# Engineering a nanobody against a cupin domain

The nanobody in this study covered a patch of β-strands and adjoining loops on a cupin domain-containing protein from Alphaproteobacteria. The patch offered aromatic and aliphatic side chains for packing, along with threonines and glutamates for polar contacts.

Target sequence: MCNTTPPAPDVAAIGTKMLENNRIRVTEWRFKKKGDSTGWHKHEYDYVVVPLFTGILEIETPDKGRISWPVENGIPYTREANTEHDVINGNDFECAFIEVELLEPPQKK

Starting nanobody sequence: QVQLQESGGGLVQAGGSLRLSCAASGSIDKIFSGGWYRQAPGKQRELVAHSISNDYTRYADSVKGRFTISRDNAKNTVYLQMNSLKPEDTAVYYCNAFVRRLFLDFEEYWGQGTQVTVSS

Modelled complex:
């Protein structure tokens, strides 16, 4: 009988909604210390990430385990809907990024 | 498309030095991040060093003070200077790079690996 679940990581990235309209939703994710995480989640929409730091996000993924994702302050990148992961502050300092979700059905190809 | 070519591996005595090079070729605007990973037989691949822009460098604890990552942006080349080598540094070393083509994205690439063997 399976009766063990790993404890949730010590919490928590702080999500603060900054802006929302019919087209976009903008959230700041802030990680006060090393090890703070968003928790496992799945994105409903395509989104843009704008880092507010240069450093590493550690990411737990369903198919590649834990990966180290480099980011540079102010340099955006995109992610597709249905991305499923847990994002963790891998740095020895407080960090944050801005997440801009595109509030429309994801495009396949 | 982008290809990464490693060089500089080989056999070296404990206490010696090697310098690995990773040259990126193809349609590249910029190497955003360059790094080195290594994998010894029967072990998981592990991070050795990352460099992001000129602002951030991270090393595995086991190599701090002995290895230095650097790069030459004009040549789209990332280097790993390995000093004071130990037998436990023996592994296949893989170059990893995040490169940007056009303004809209960047992609991760891996080299094929170069063997480093440190004899005692």
């Amino acid at each position: 009988m399976c009766n063990t679940t790993p404890p949730a990581p010590d919490v928590a990235a702080i999500g603060t909604k900054m802006l929302e309209n019919n087209r976009i939703r903008v959230t700041e994710w802030r990680f006060k210390k090393k090890g703070d995480s968003t928790g496992w989640h799945k994105h409903e929409y395509d989104y843009v990430v704008v880092p507010l730091f240069t450093g590493i996000l550690e990411i737990e993924t369903p198919d590649k385990g834990r990966i180290s994702w480099p980011v540079e302050n102010g340099i955006p990148y995109t992610r597709e809907a249905n991305t499923e992961h847990d994002v963790i502050n891998g740095n020895d300092f407080e960090c944050a990024f801005i997440e801009v979700e595109l509030l429309e059905p994801p495009q396949k190809k | 498309q982008v290809q990464l070519q490693e060089s500089g591996g080989g056999l070296v005595q404990a206490g010696g030095s090697l310098r690995l090079s990773c040259a990126a070729s193809g349609s590249i605007d910029k190497i955003f991040s360059g790094g080195w990973y290594r994998q010894a037989p029967g072990k998981q691949r592990e991070l050795v060093a990352h460099s992001i822009s000129n602002d951030y460098t991270r090393y595995a604890d086991s190599v701090k003070g002995r290895f230095t990552i650097s790069r030459d942006n004009a040549k789209n080349t990332v280097y790993l200077q390995m000093n004071s080598l130990k037998p436990e540094d023996t592994a296949v070393y893989y170059c990893n790079a995040f490169v940007r083509r056009l303004f809209l994205d960047f992609e991760e690439y891996w080299g094929q690996g170069t063997q480093v063997t440190v004899s005692s």

No experiments were involved: all structures and effects on binding were predicted by computation. Residues are numbered sequentially along each chain, not by an antibody scheme.

In the starting model, the binder's CDR1 lay over target P70, V71 and E72, chiefly through F32. CDR2 covered target T54, G55 and I56, and its R58 formed a salt bridge with target E58. From CDR3, F98 rested on target W69 and P70, and F106 on W69 and Y77.

Each mutant was made from the best design so far and compared with it. All changes were in the binder, and they were carried forward only when predicted binding improved.

## Mutant 1: F32V

F32V was predicted to impair binding. The phenylalanine had lain against target P70, V71 and E72, whereas the mutant could not be placed reliably on the target. A short, branched valine probably could not cover the surface that the ring had spanned.

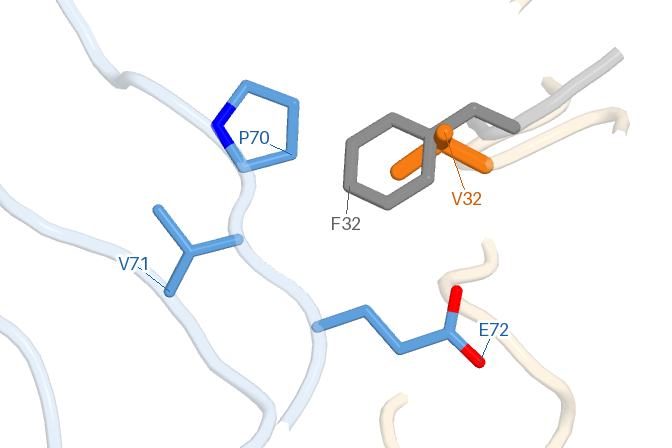
Binder change F32V beside target P70, V71 and E72, with the old side chain in gray, the new one in orange and target residues in blue. The close-ups each come from a single predicted structure, whose polar contacts are dashed; the discussion ignores those that don't recur across predictions.

## Mutant 2: F32P and F106W

Together, F32P and F106W were predicted to impair binding. The original rings had met target P70 to E72 and target W69 and Y77, respectively. Proline restricts the backbone and tryptophan needs more room, so either could have disturbed the fit, but no dependable model of the complex emerged to show how.

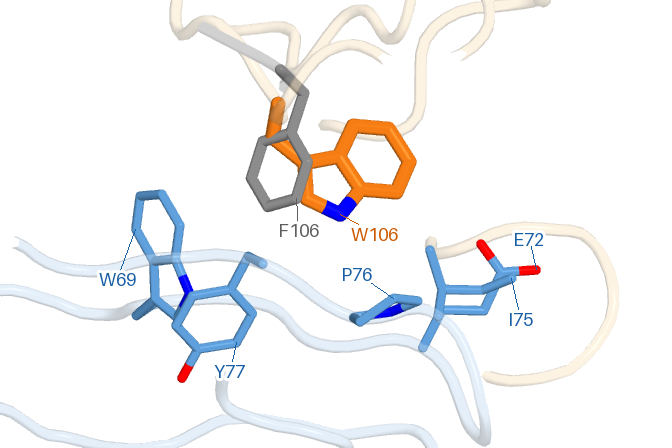
Binder change F106W with target W69, E72, I75, P76 and Y77.

## Mutant 3: K30R and D105N

The pair K30R and D105N was predicted to improve binding, and both were kept. In CDR1, K30 had only grazed target E72, while arginine formed a salt bridge with it. In CDR3, D105 had lacked a stable partner, while asparagine lay against target Y77 and T78 and hydrogen-bonded to the backbone and side chain of T78. Binder R100 also gained contact with target I75.

Arginine's broad guanidinium group suits a carboxylate, and asparagine can donate hydrogen bonds where aspartate normally only accepts them. Either change, or both, could have supplied the gain.

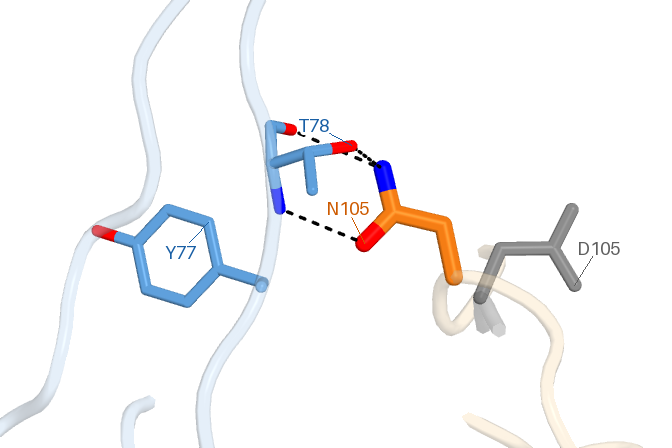
Binder change D105N beside target Y77 and T78.

## Mutant 4: I52V and L102R

Combining I52V with L102R was predicted to improve binding, making this the best design so far. In CDR2, I52 had touched target T54, G55, I56 and P70, and the smaller valine retained T54 and P70. Position 102 in CDR3 made no lasting contact as either leucine or arginine. These contacts did not explain the gain.

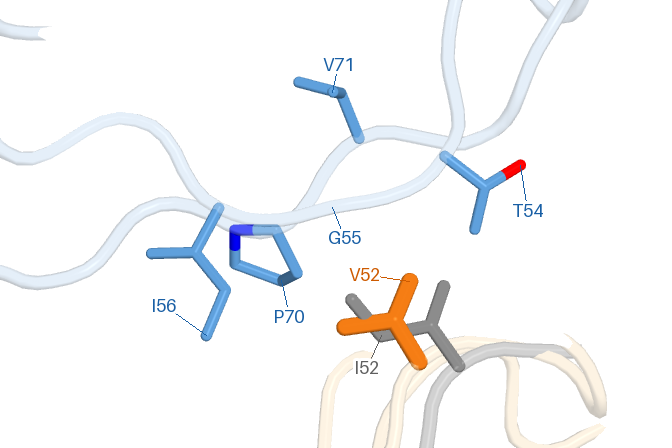
Binder change I52V among target T54, G55, I56, P70 and V71.

## Mutant 5: F32L and N105Q

With F32L and N105Q, predicted binding was impaired. Leucine still met target P70 and E72. Glutamine preserved the hydrogen bonds to target T78 but no longer packed against it. Elsewhere, binder F106 lost contact with target W69 and Y77, while binder Y56 gained a hydrogen bond to target N91. The longer amide may have shifted CDR3, although losing the ring at position 32 could also have mattered.

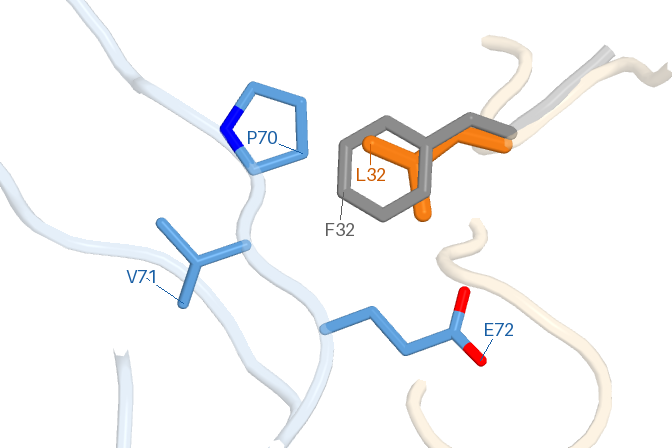
Binder change F32L beside target P70, V71 and E72.

## Mutant 6: F32Y and F106L

Introducing F32Y and F106L was predicted to impair binding. Unlike phenylalanine, Y32 did not rest on target P70. It lay against V71, E72 and I75 and hydrogen-bonded to the E72 backbone. L106 lost the contacts with target W69 and Y77. Binder H50 reached target P70, and binder Y56 hydrogen-bonded to target N91, but the new interactions apparently did not offset the cost of one or both changes.

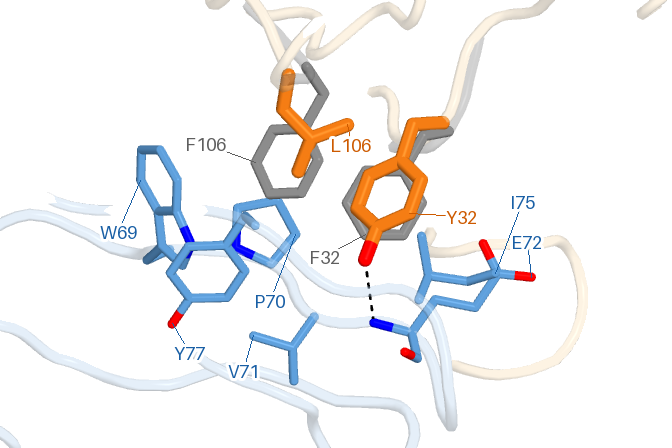
Binder changes F32Y and F106L with target W69, P70, V71, E72, I75 and Y77.

## Mutant 7: S33V and N105H

S33V with N105H was predicted to impair binding severely. S33 had sat against target P70, and N105 had packed on and hydrogen-bonded to target T78. Both replacements were bulkier and might have crowded these sites, but the mutant's position on the target was too uncertain to tell.

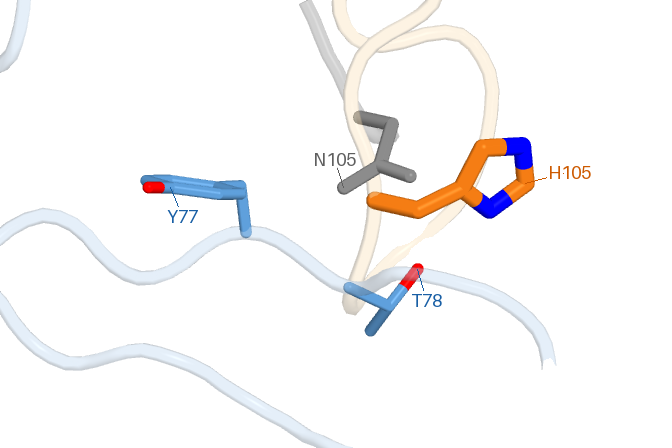
Binder change N105H beside target Y77 and T78.

## Mutant 8: V52K and Y56K

The CDR2 changes V52K and Y56K were predicted to impair binding greatly. V52 had contacted target T54 and P70, and Y56 had spread across target T54, G55, I56 and F93. No reliable bound arrangement was found for the mutant. Lysine is costly to remove from water, and this uncharged surface probably offered little compensation.

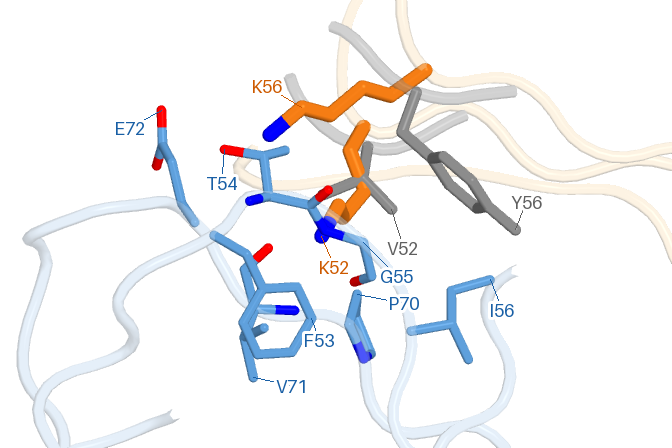
Binder changes V52K and Y56K, superimposed on the earlier design's pose, near target T54, G55, I56 and P70.

## Mutant 9: F106P

On its own, F106P was predicted to improve binding greatly, and it was carried forward. Phenylalanine had touched target W69 and Y77, whereas proline touched only W69. Binder N105 also lost its packing on target T78, although its hydrogen bonds remained, and binder R100 gained a salt bridge with target E72.

Proline may have held CDR3 in a shape that favored this salt bridge. On that reading, the residue's effect on the loop backbone mattered more than the surface its side chain covered.

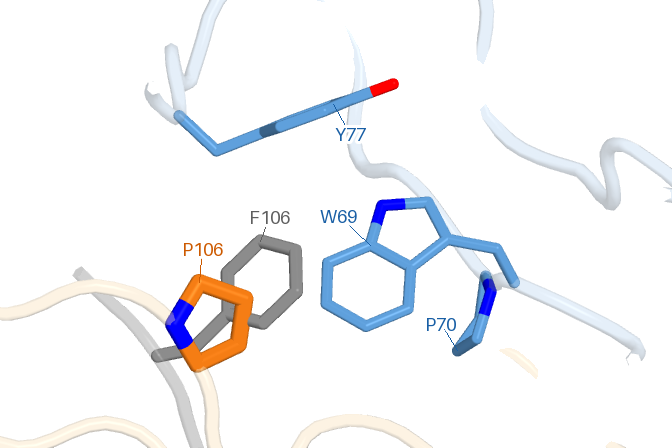
Binder change F106P beside target W69, P70 and Y77.

## Mutant 10: F32L and Y56E

For F32L with Y56E, the prediction was a large impairment of binding. L32 only brushed target P70 and E72. E56 gave up the tyrosine's packing on target T54, G55 and I56 and scarcely reached F93. Binder H50 came away from target I56, and binder V52 from T54 and P70, although binder R30 and N105 gained packing on target E72 and Y77, respectively. The pattern suggested that replacing the two rings had loosened much of the CDR2 interface.

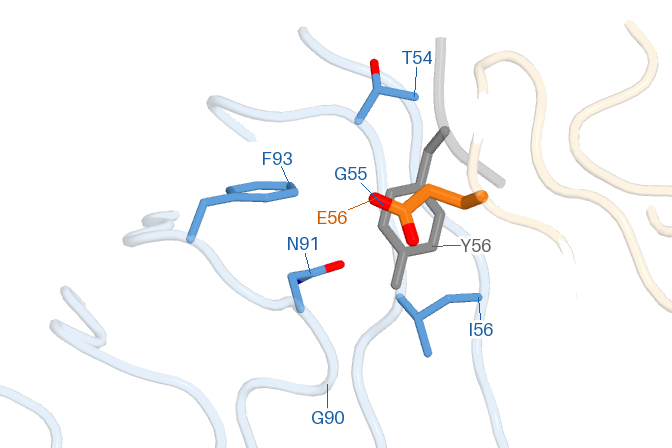
Binder change Y56E with target T54, G55, I56, G90, N91 and F93.

## Mutant 11: Y56E and N105D

Y56E paired with N105D was predicted to impair binding. Of the target surface under the tyrosine, glutamate retained only G55. D105 kept the hydrogen bonds to target T78 and added packing there, and binder P106 reached target Y77. Because the CDR3 contacts survived, lost aromatic packing at position 56 seemed the likelier cause, though the added charge at 105 could have contributed.

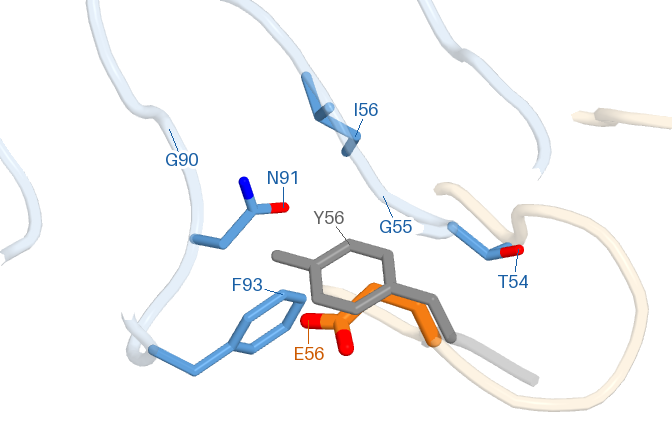
Binder change Y56E near target T54, G55, I56 and F93.

## Mutant 12: F32L and S53G

Making F32L and S53G together was predicted to impair binding sharply. L32 left target P70 and made only glancing contact with E72 and I75. S53 had packed against and hydrogen-bonded to target E72, whereas glycine, lacking a hydroxyl, merely skimmed T54 and E72. The salt bridge from binder R100 to E72 disappeared, as did the contacts of binder V52 with target I56 and binder D55 with target T54. The pair appeared to unsettle the network around E72.

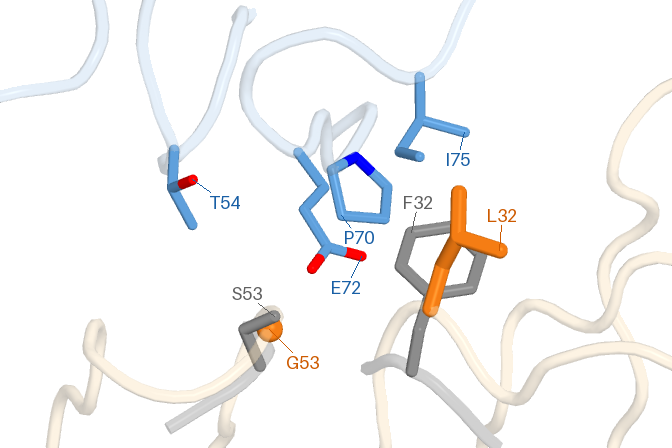
Binder changes F32L and S53G with target T54, P70, E72 and I75.

## Mutant 13: P106D

The single change P106D was predicted to impair binding. Proline had rested on target W69, which aspartate hardly reached. A carboxylate is a poor partner for the face of an indole ring, and removing proline probably also made the loop more flexible.

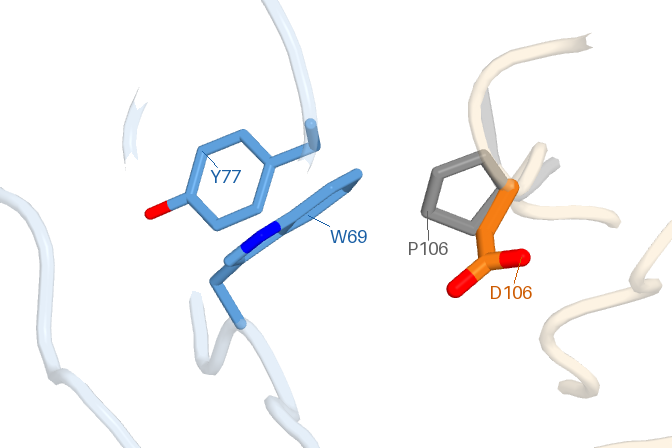
Binder change P106D beside target W69 and Y77.

## Mutant 14: R30K and N105P

When R30K was combined with N105P, predicted binding was strongly impaired. The salt bridge from R30 to target E72 and the hydrogen bonds from N105 to target T78 vanished, and neither replacement found a stable partner. Lysine has a shorter reach than arginine, and proline cannot donate a hydrogen bond. Both losses plausibly contributed, in unknown proportions.

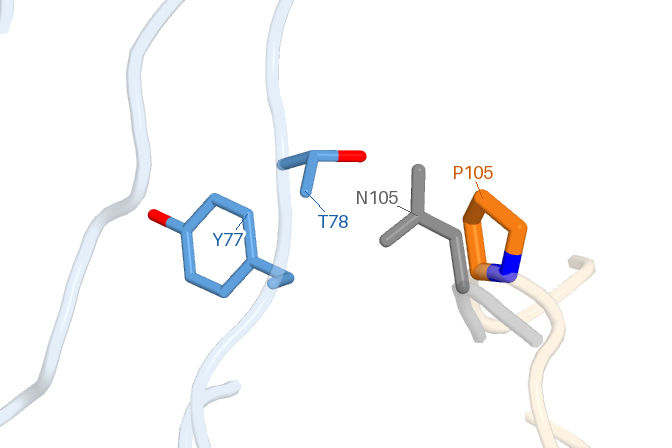
Binder change N105P beside target Y77 and T78.

## Mutant 15: F32L

F32L alone was predicted to impair binding. Leucine contacted target P70 and E72, as phenylalanine had, but binder R100 lost its salt bridge with target E72 and its packing on I75. The flat ring may therefore have fitted P70 better while also supporting neighboring contacts.

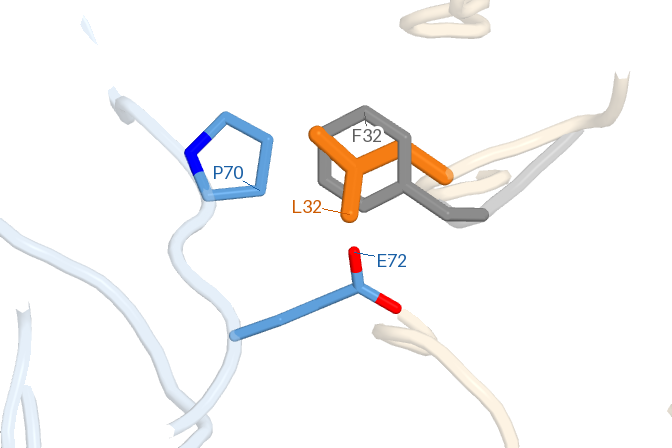
Binder change F32L beside target P70 and E72.

## Mutant 16: F32N and R100Y

F32N and R100Y were jointly predicted to impair binding by a wide margin. N32 touched and hydrogen-bonded to target E72 but lost P70. Y100 retained contact with target I75 but, being neutral, could not form the salt bridge with E72. Binder V52 also lost contact with target I56. The new hydrogen bond was probably a poor exchange for ring packing and charge pairing.

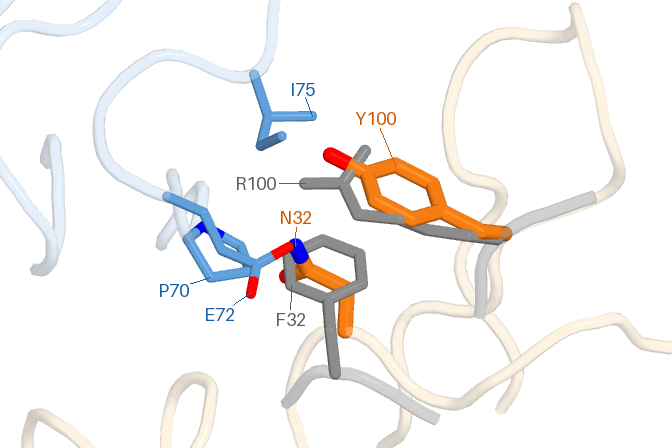
Binder changes F32N and R100Y with target P70, E72 and I75.

## The final design

Mutant 9 was the best design overall. It carried K30R, I52V, L102R, D105N and F106P, which together were predicted to improve binding greatly over the starting nanobody.

Final sequence: QVQLQESGGGLVQAGGSLRLSCAASGSIDRIFSGGWYRQAPGKQRELVAHSVSNDYTRYADSVKGRFTISRDNAKNTVYLQMNSLKPEDTAVYYCNAFVRRRFLNPEEYWGQGTQVTVSS

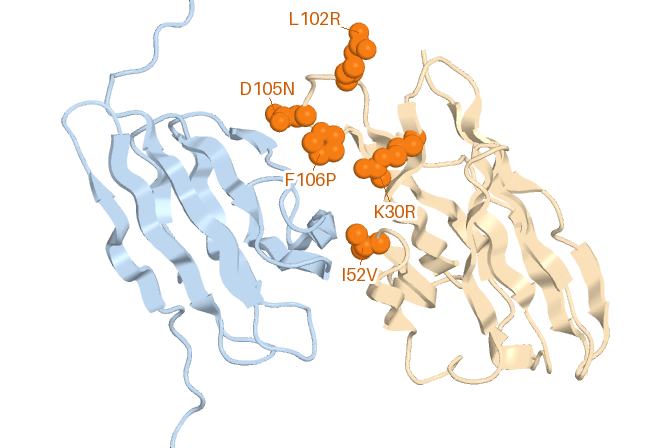
The whole final complex, with the target in pale blue, the binder in pale orange and the side chains that differ from the start as orange spheres.

## What the target wanted from a binder

The predictions favored uncharged packing over target T54 to I56, W69 and P70. Binder position 32 did best as phenylalanine: valine and leucine each fell short alone, and proline, tyrosine and asparagine fell short in pairs. Tyrosine at 56 and a small hydrophobic residue at 52 suited the surface under CDR2. Binder H50, R58 and F98 also contacted the target but were never varied.

Around this core, the models favored specific polar partners. Target E72 was met by arginines at binder positions 30 and 100 and serine at 53, and target T78 by asparagine at 105, although these preferences all came from paired changes. The clearest single gain came from proline at 106, against target W69.

The predictions argued against removing the ring at binder position 32, placing charges at 52 or 56 or aspartate at 106, and stripping target E72 or T78 of their partners.